The target was a YecA family protein, possibly a single domain of it: MAKRLKDFLSSKKKHLLKEFLDLAENKDSVFTLPALEGFLFGLAITPSQIMISEWMPVIFDGPLPYFENKKQAELLISNLFDSYNSYLSAFYNDKLSFPFDIENPTKEFLDELTDWSAGFLEALLLRPEIWHMGGKKMYEEYTEEINRIQTAFIVVYSFVDPETTKDFIIKALEEIEDEEDFYLSIYHSLPNAVETLKNYGLELAKNSSMDQYPPFL

The starting binder was a 121-residue nanobody (VHH): EVQLVESGGGLVQAGGFLRLSCELRGSDFSTSNMAWFRQAPGKEREFVAGMSFLGLANEFVKGRFTISRDNAKSTVYLQMSSLKPEDTAIYFCARLSGLRALSIPSNYKYWGRGTQVTVSS

The site was largely helical, with a hydrophobic patch (target Leu121, Leu125, Phe153 and Tyr157) and several acidic residues (target Asp61, Glu122, Asp161 and Glu163). The starting binder met the patch with Phe53 and Leu54 of CDR2 and Leu99 of CDR3, while its Lys109 formed a salt bridge with target Asp61.

Numbering is sequential along each chain and follows no antibody scheme. All structures and binding effects described here were predicted by computation, not measured in a laboratory.

## Mutant 1: G98R

As for G98R, the binder ended up with better predicted binding than the starting design. In CDR3, Gly98 had only grazed target Glu122. Arg98 formed a salt bridge with it, lay against target Phe31 and hydrogen-bonded to the backbone of target Ser29, Val58 and Ile59. A long, cationic hydrogen-bond donor plausibly suited this acidic, carbonyl-lined spot. The pose also shifted, bringing binder Phe53 onto target Phe153 and Tyr157, so part of the gain may have been indirect. This mutant became the current lead.

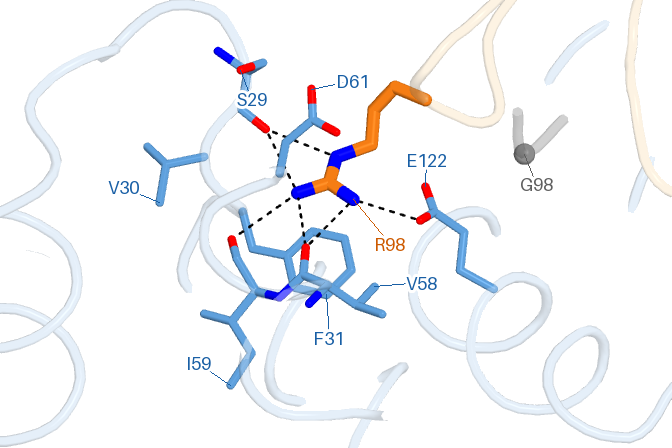
G98R, with the old binder laid onto the new pose, the old residue gray, the new one orange, and target residues including Ser29, Phe31, Val58, Ile59 and Glu122 blue. The close-ups each come from a single predicted structure, whose polar contacts are dashed; only those that persist from model to model count as bonds in the text.

## Mutant 2: G55T

With G55T, predicted binding deteriorated versus the current lead. Neither residue at this CDR2 position held a stable target contact, but the neighboring Leu54 lost target Met133, and binder Leu56 lost target Thr165. Glycine may have allowed a loop shape that seated both leucines, and it was retained.

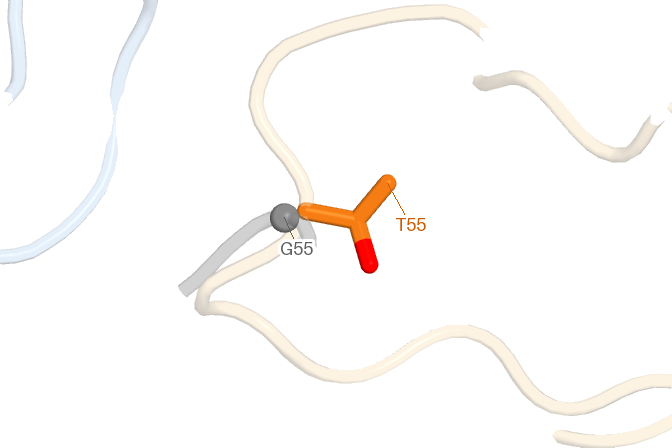
G55T, with no target residue near enough to be drawn.

## Mutant 3: R98N and S103V

Once R98N and S103V were introduced into CDR3, the predicted interaction weakened sharply. The shorter, neutral Asn98 kept only the hydrogen bond to the backbone of target Ser29, and Val103 could not replace serine's hydrogen bond to target Glu163. Either loss could have contributed, and both mutations were dropped.

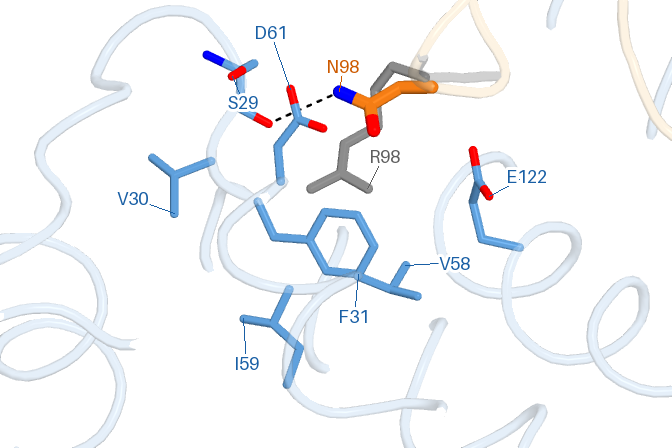
R98N beside target Ser29, Phe31, Val58, Ile59 and Glu122.

## Mutant 4: R100K and S103K

As for R100K with S103K, the binder was predicted to bind about as well as the current lead. Binder Arg100 had hydrogen-bonded to the backbone of target Asp28, and Ser103 to target Glu163, whereas the lysines only brushed those residues. Positive charge near an acidic surface may have offset the lost bonds. Neither mutation was kept.

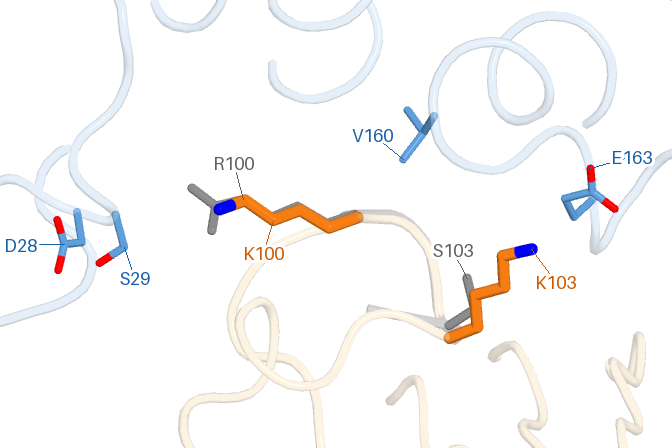
R100K and S103K with target Asp28, Ser29, Val160 and Glu163.

## Mutant 5: R98I and L102E

With R98I and L102E, predicted binding deteriorated greatly versus the current lead. The complex could not be modelled reliably, so the new contacts were unknown. Isoleucine could not reproduce the polar bonds of binder Arg98, and glutamate put a negative charge at a position that had bonded to target Asp161. Both were plausible causes, and the pair was discarded.

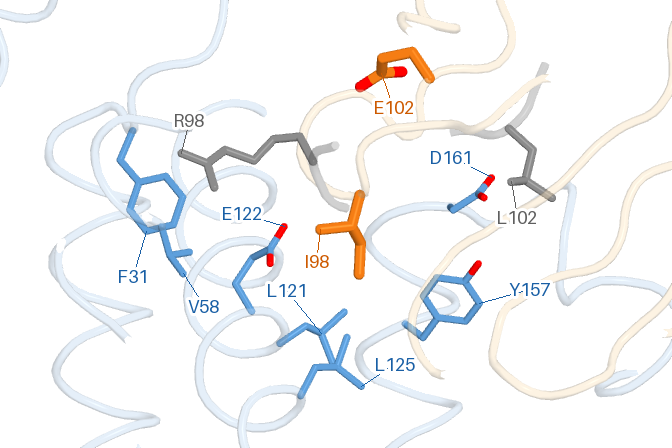
R98I and L102E with target residues including Phe31, Glu122, Tyr157 and Asp161.

## Mutant 6: F29I and T31I

Once F29I and T31I were introduced into CDR1, the predicted interaction strengthened. Binder position 29 had no lasting target contact before or after, and Ile31 rested on target Pro128 as threonine had. Elsewhere, binder Ser30, Leu54 and Phe60 gained contact with target Gly134, Met138 and Glu163, respectively. A more hydrophobic partner for the proline or a resettled loop could have helped, but the mutations were not tested separately. Both entered the current lead.

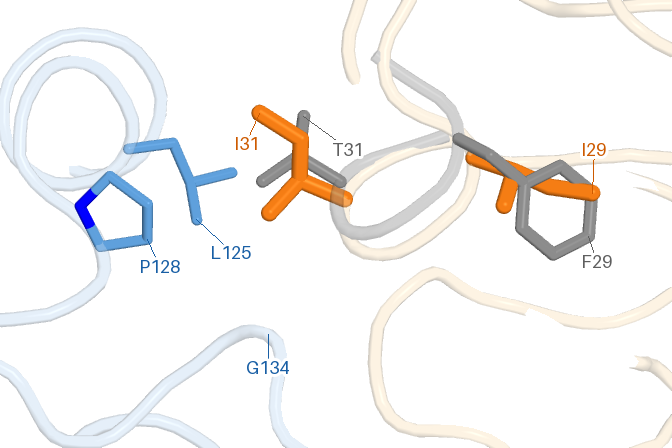
T31I and F29I with target Leu125, Pro128 and Gly134.

## Mutant 7: F53Y and S103T

As for F53Y with S103T, the binder ended up with worse predicted binding. Tyr53 kept phenylalanine's contacts with target Leu125, Phe153 and Tyr157 and added Met133. Thr103 lost serine's hydrogen bond to target Glu163, and binder Asn58 also let go of that glutamate. The cost may have come from these losses or from placing a hydroxyl in a hydrophobic patch. The current lead stood.

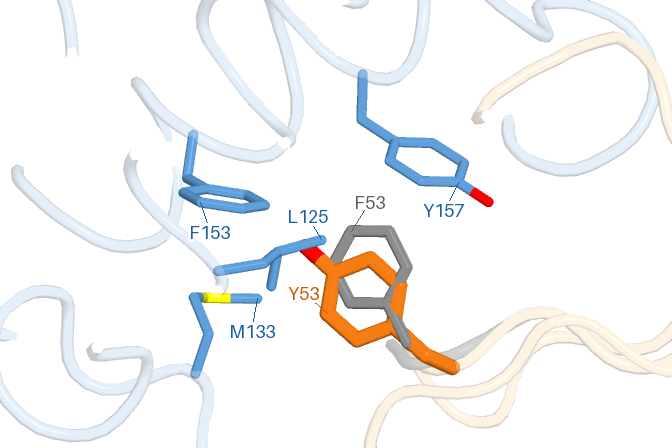
F53Y among target Leu125, Met133, Phe153 and Tyr157.

## Mutant 8: G55T

With G55T, now alongside the CDR1 isoleucines, predicted binding deteriorated versus the current lead. Thr55 made only glancing contact with target Lys137, while binder Asn58 and Phe60 lost contacts around target Glu163 and Thr164. The losses again lay away from the mutated position, consistent with glycine shaping CDR2, and the mutation was dropped.

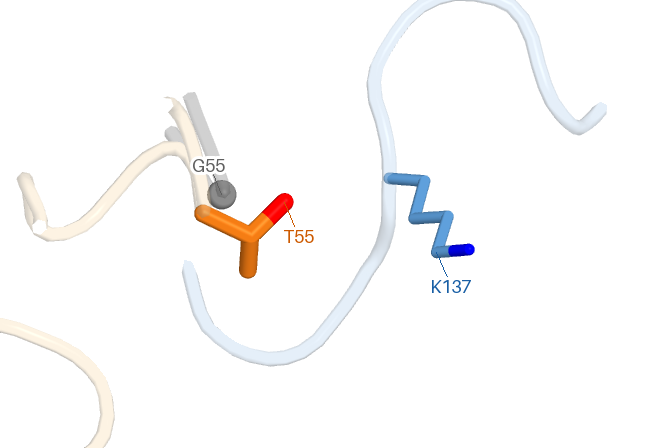
G55T near target Lys137.

## Mutant 9: F53L and R98V

Once F53L and R98V were introduced, the predicted interaction persisted at about the same strength. Leu53 still met target Leu125 and Tyr157 but not Phe153, which binder Leu54 picked up. Val98 exchanged arginine's whole network for contact with target Asp61, and binder Asn33 gained a hydrogen bond to target Tyr157. The contacts did not fully explain this tolerance, but Arg98 was evidently replaceable in this combination. The pair was not carried forward.

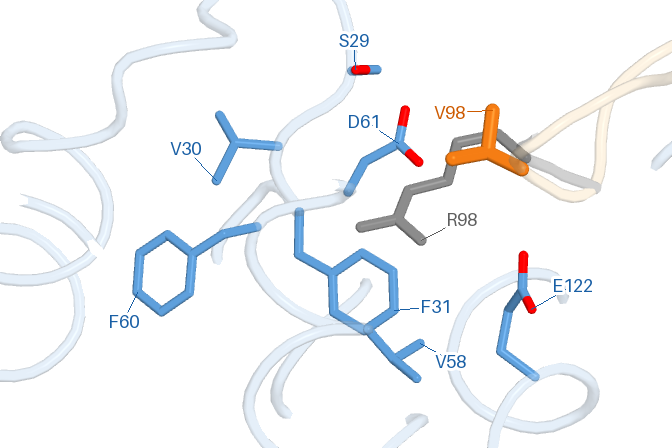
R98V with target residues including Ser29, Phe31, Asp61 and Glu122.

## Mutant 10: S97E

As for S97E, the binder was expected to bind about as well as before. In CDR3, Ser97 had hydrogen-bonded to target Asp61. Glu97 instead set a like charge beside it, and binder Lys109 lost its bond to that residue's backbone. New contacts from binder Ser30 to target Gly135 and binder Leu54 to target Phe153 may have compensated. Serine stayed.

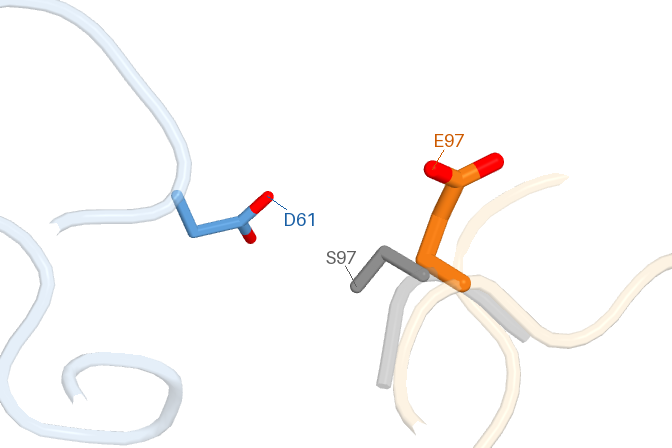
S97E beside target Asp61.

## Mutant 11: R100Y and S103G

With R100Y and S103G, predicted binding fell far below that of the current lead. The hydrogen bonds from these positions to target Asp28 and Glu163 disappeared, as did the hold of binder Asn58 on Glu163. Lysines at 100 and 103 had given up those positions' bonds without penalty, so lost positive charge or a looser CDR3 seemed likelier causes. Neither mutation was kept.

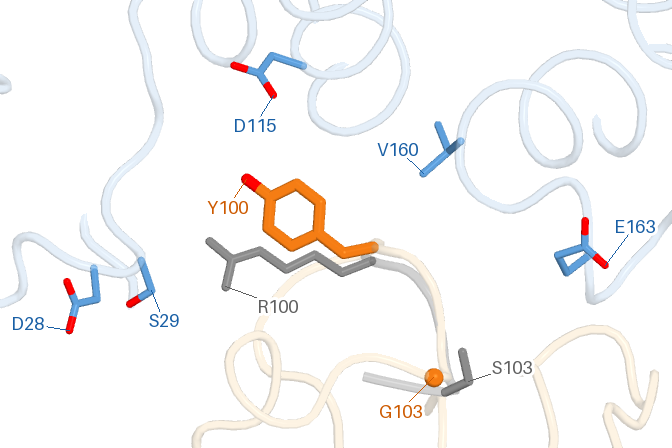
R100Y and S103G with target Asp28, Ser29, Asp115, Val160 and Glu163.

## Mutant 12: L96Q and A101P

Once L96Q and A101P were introduced into CDR3, the computed interaction strengthened. Neither residue at position 96 engaged the target consistently, and Pro101 skimmed target Val160 and Asp161 as alanine had. Binder Ile31 gained target Leu125 and binder Asn33 bonded to target Tyr157, although other contacts lapsed, including that of binder Leu99 with target Ala118. The benefit was presumably indirect, perhaps through loop shape. This mutant became the current lead.

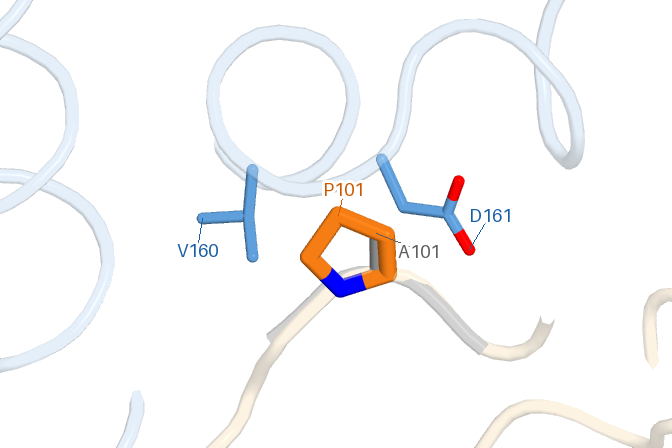
A101P beside target Val160 and Asp161.

## Mutant 13: S97T

As for S97T, predicted binding ended up about where it had been. Thr97 preserved the hydroxyl and the hydrogen bond to target Asp61 and added packing there, while binder Lys109 lost its salt bridge to the same aspartate. These changes may have cancelled out, and the current lead stood.

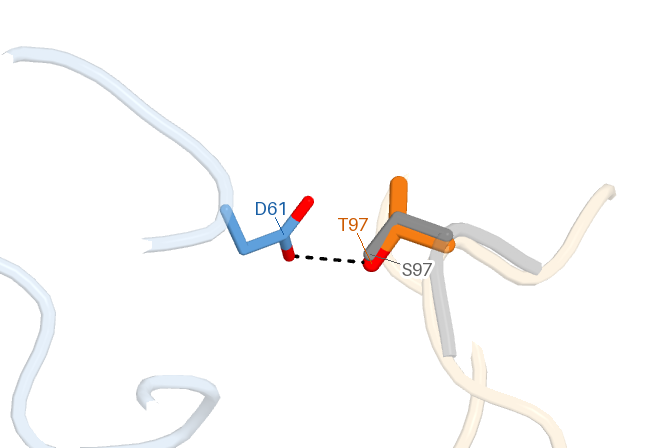
S97T next to target Asp61.

## Mutant 14: S97A and L102R

With S97A and L102R, predicted binding deteriorated versus the current lead. Ala97 lacked the hydroxyl that had bonded to target Asp61. Arg102 kept the main-chain bond to target Asp161 and added a hydrogen bond to target Thr164, while binder Ser52 lost target Tyr157. Since S97E had shed the Asp61 bond without a net cost, that loss alone was an uncertain explanation. Both mutations were dropped.

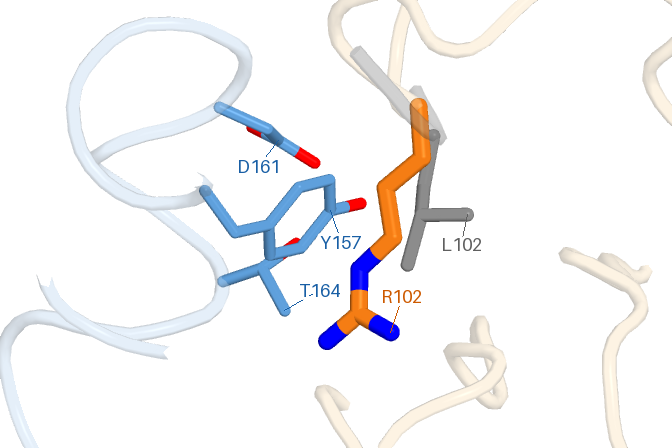
L102R with target Tyr157, Asp161 and Thr164.

## Mutant 15: F53Q and K109R

Once F53Q and K109R were introduced, the modelled interaction weakened. Gln53 lost target Phe153 and Tyr157 and scarcely reached Leu125, and binder Ser30 and Ile31 lost their packing too. Arg109 kept the salt bridge to target Asp61 but not the bond to its backbone. A polar residue probably suited the hydrophobic patch poorly, though its effect was not isolated. Neither mutation was adopted.

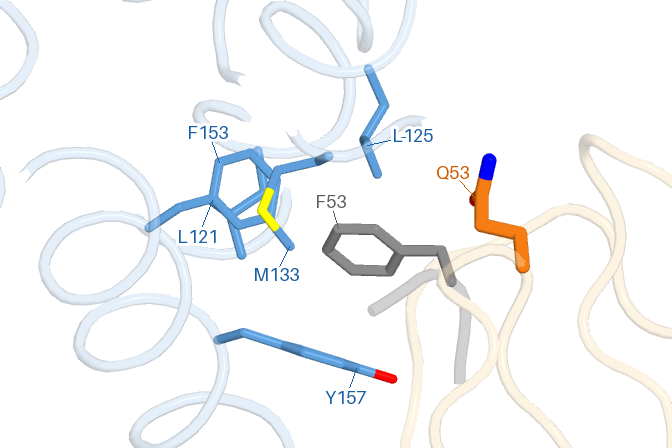
F53Q with target Leu121, Leu125, Met133, Phe153 and Tyr157.

## Mutant 16: P101A

As for the reversion P101A, the binder was predicted to bind about as well as the current lead. Ala101 settled against target Asp161, which proline had only skimmed. Proline thus appeared unnecessary with Gln96 present, hinting that L96Q mattered more in mutant 12. The current lead kept Pro101.

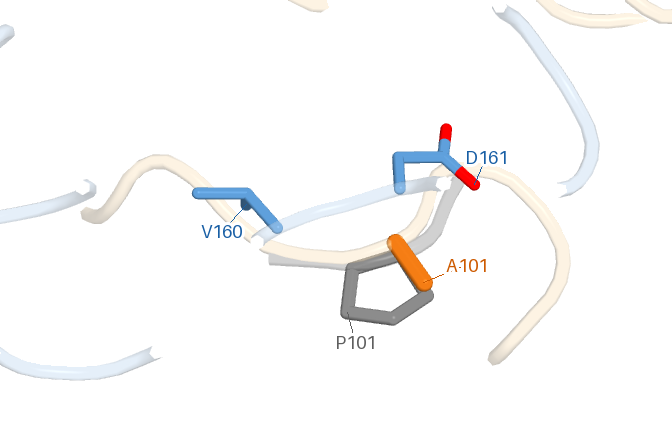
P101A beside target Val160 and Asp161.

## Mutant 17: L102Q

With L102Q, predicted binding held steady versus the current lead. Gln102 gave up leucine's contact with target Thr164, while binder Phe60 regained target Glu163. The hydrogen bond to target Asp161 survived, as it came from the binder's backbone. Leucine was retained.

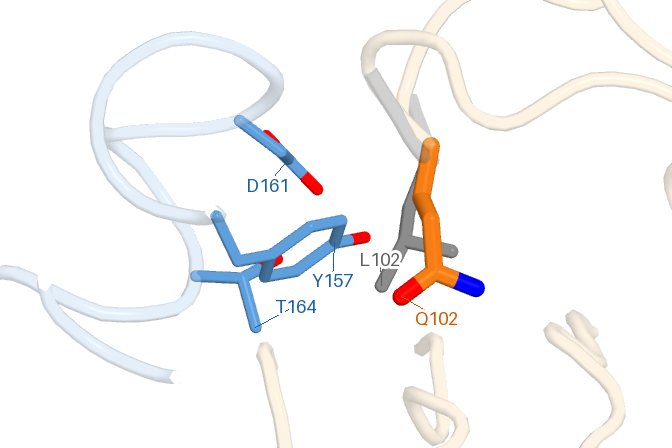
L102Q with target Tyr157, Asp161 and Thr164.

## Mutant 18: P101E

Once P101E was introduced, the predicted interaction remained essentially unaltered. Where proline had made little contact, Glu101 lay against target Asp161 despite their like charges. The added packing may have balanced the repulsion. The mutation was not carried forward.

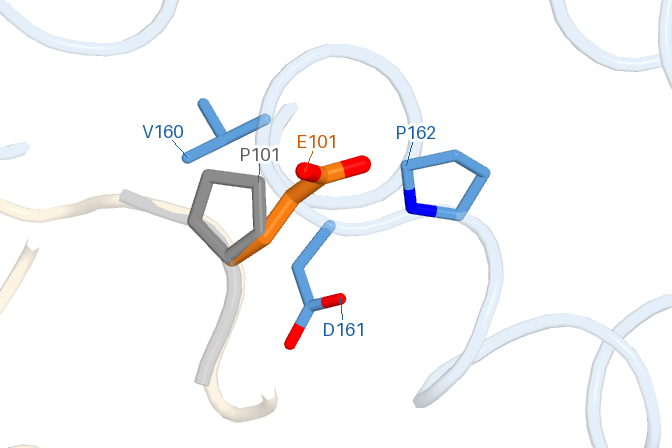
P101E with target Val160, Asp161 and Pro162.

## The resulting design

The best design overall was mutant 12, which carried F29I, T31I, L96Q, G98R and A101P. It was predicted to bind far better than the starting nanobody, and its interface was modelled with confidence.

Its sequence was: EVQLVESGGGLVQAGGFLRLSCELRGSDISISNMAWFRQAPGKEREFVAGMSFLGLANEFVKGRFTISRDNAKSTVYLQMSSLKPEDTAIYFCARQSRLRPLSIPSNYKYWGRGTQVTVSS

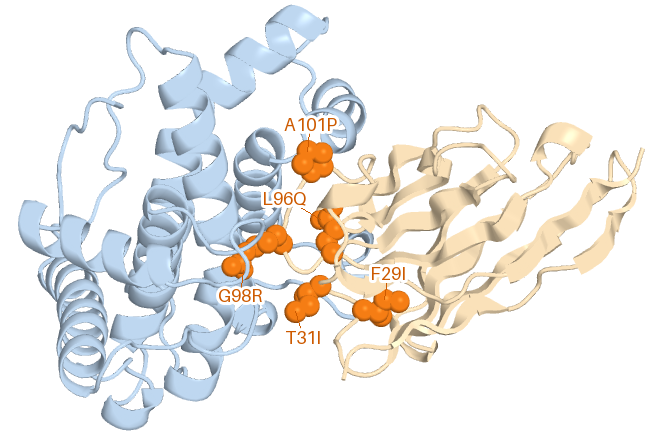
The whole final complex, with the target pale blue, the binder pale orange and the side chains that differ from the start as orange spheres.

## What the predictions favored

The predictions favored hydrophobic side chains over the target's Leu121, Leu125, Phe153 and Tyr157 patch, supplied by binder Ile31, Phe53, Leu54 and Leu99. Binder Leu56 extended this coverage to target Phe168, and binder Asn33 hydrogen-bonded to target Tyr157.

Toward the acidic residues, they favored hydrogen-bond donors and positive charge in CDR3. Binder Arg98 linked target Glu122 with the backbone of Ser29, Val58 and Ile59, although valine was tolerated there alongside F53L. Binder Ser97 and Lys109 held target Asp61, binder Arg100 reached the backbone of target Asp28, and the main chain of binder Leu102 bonded to target Asp161. There was latitude for threonine or glutamate at binder position 97, alanine or glutamate at 101, and glutamine at 102.

The clearest change for the predictions to disfavor was threonine in place of binder Gly55. The other warnings came from paired mutations and were less certain: more polar residues at position 53, R98N with S103V, and S97A with L102R. The pairs R98I with L102E and R100Y with S103G were strongly disfavored as well, and every large predicted loss involved removing a CDR3 arginine while also changing position 102 or 103.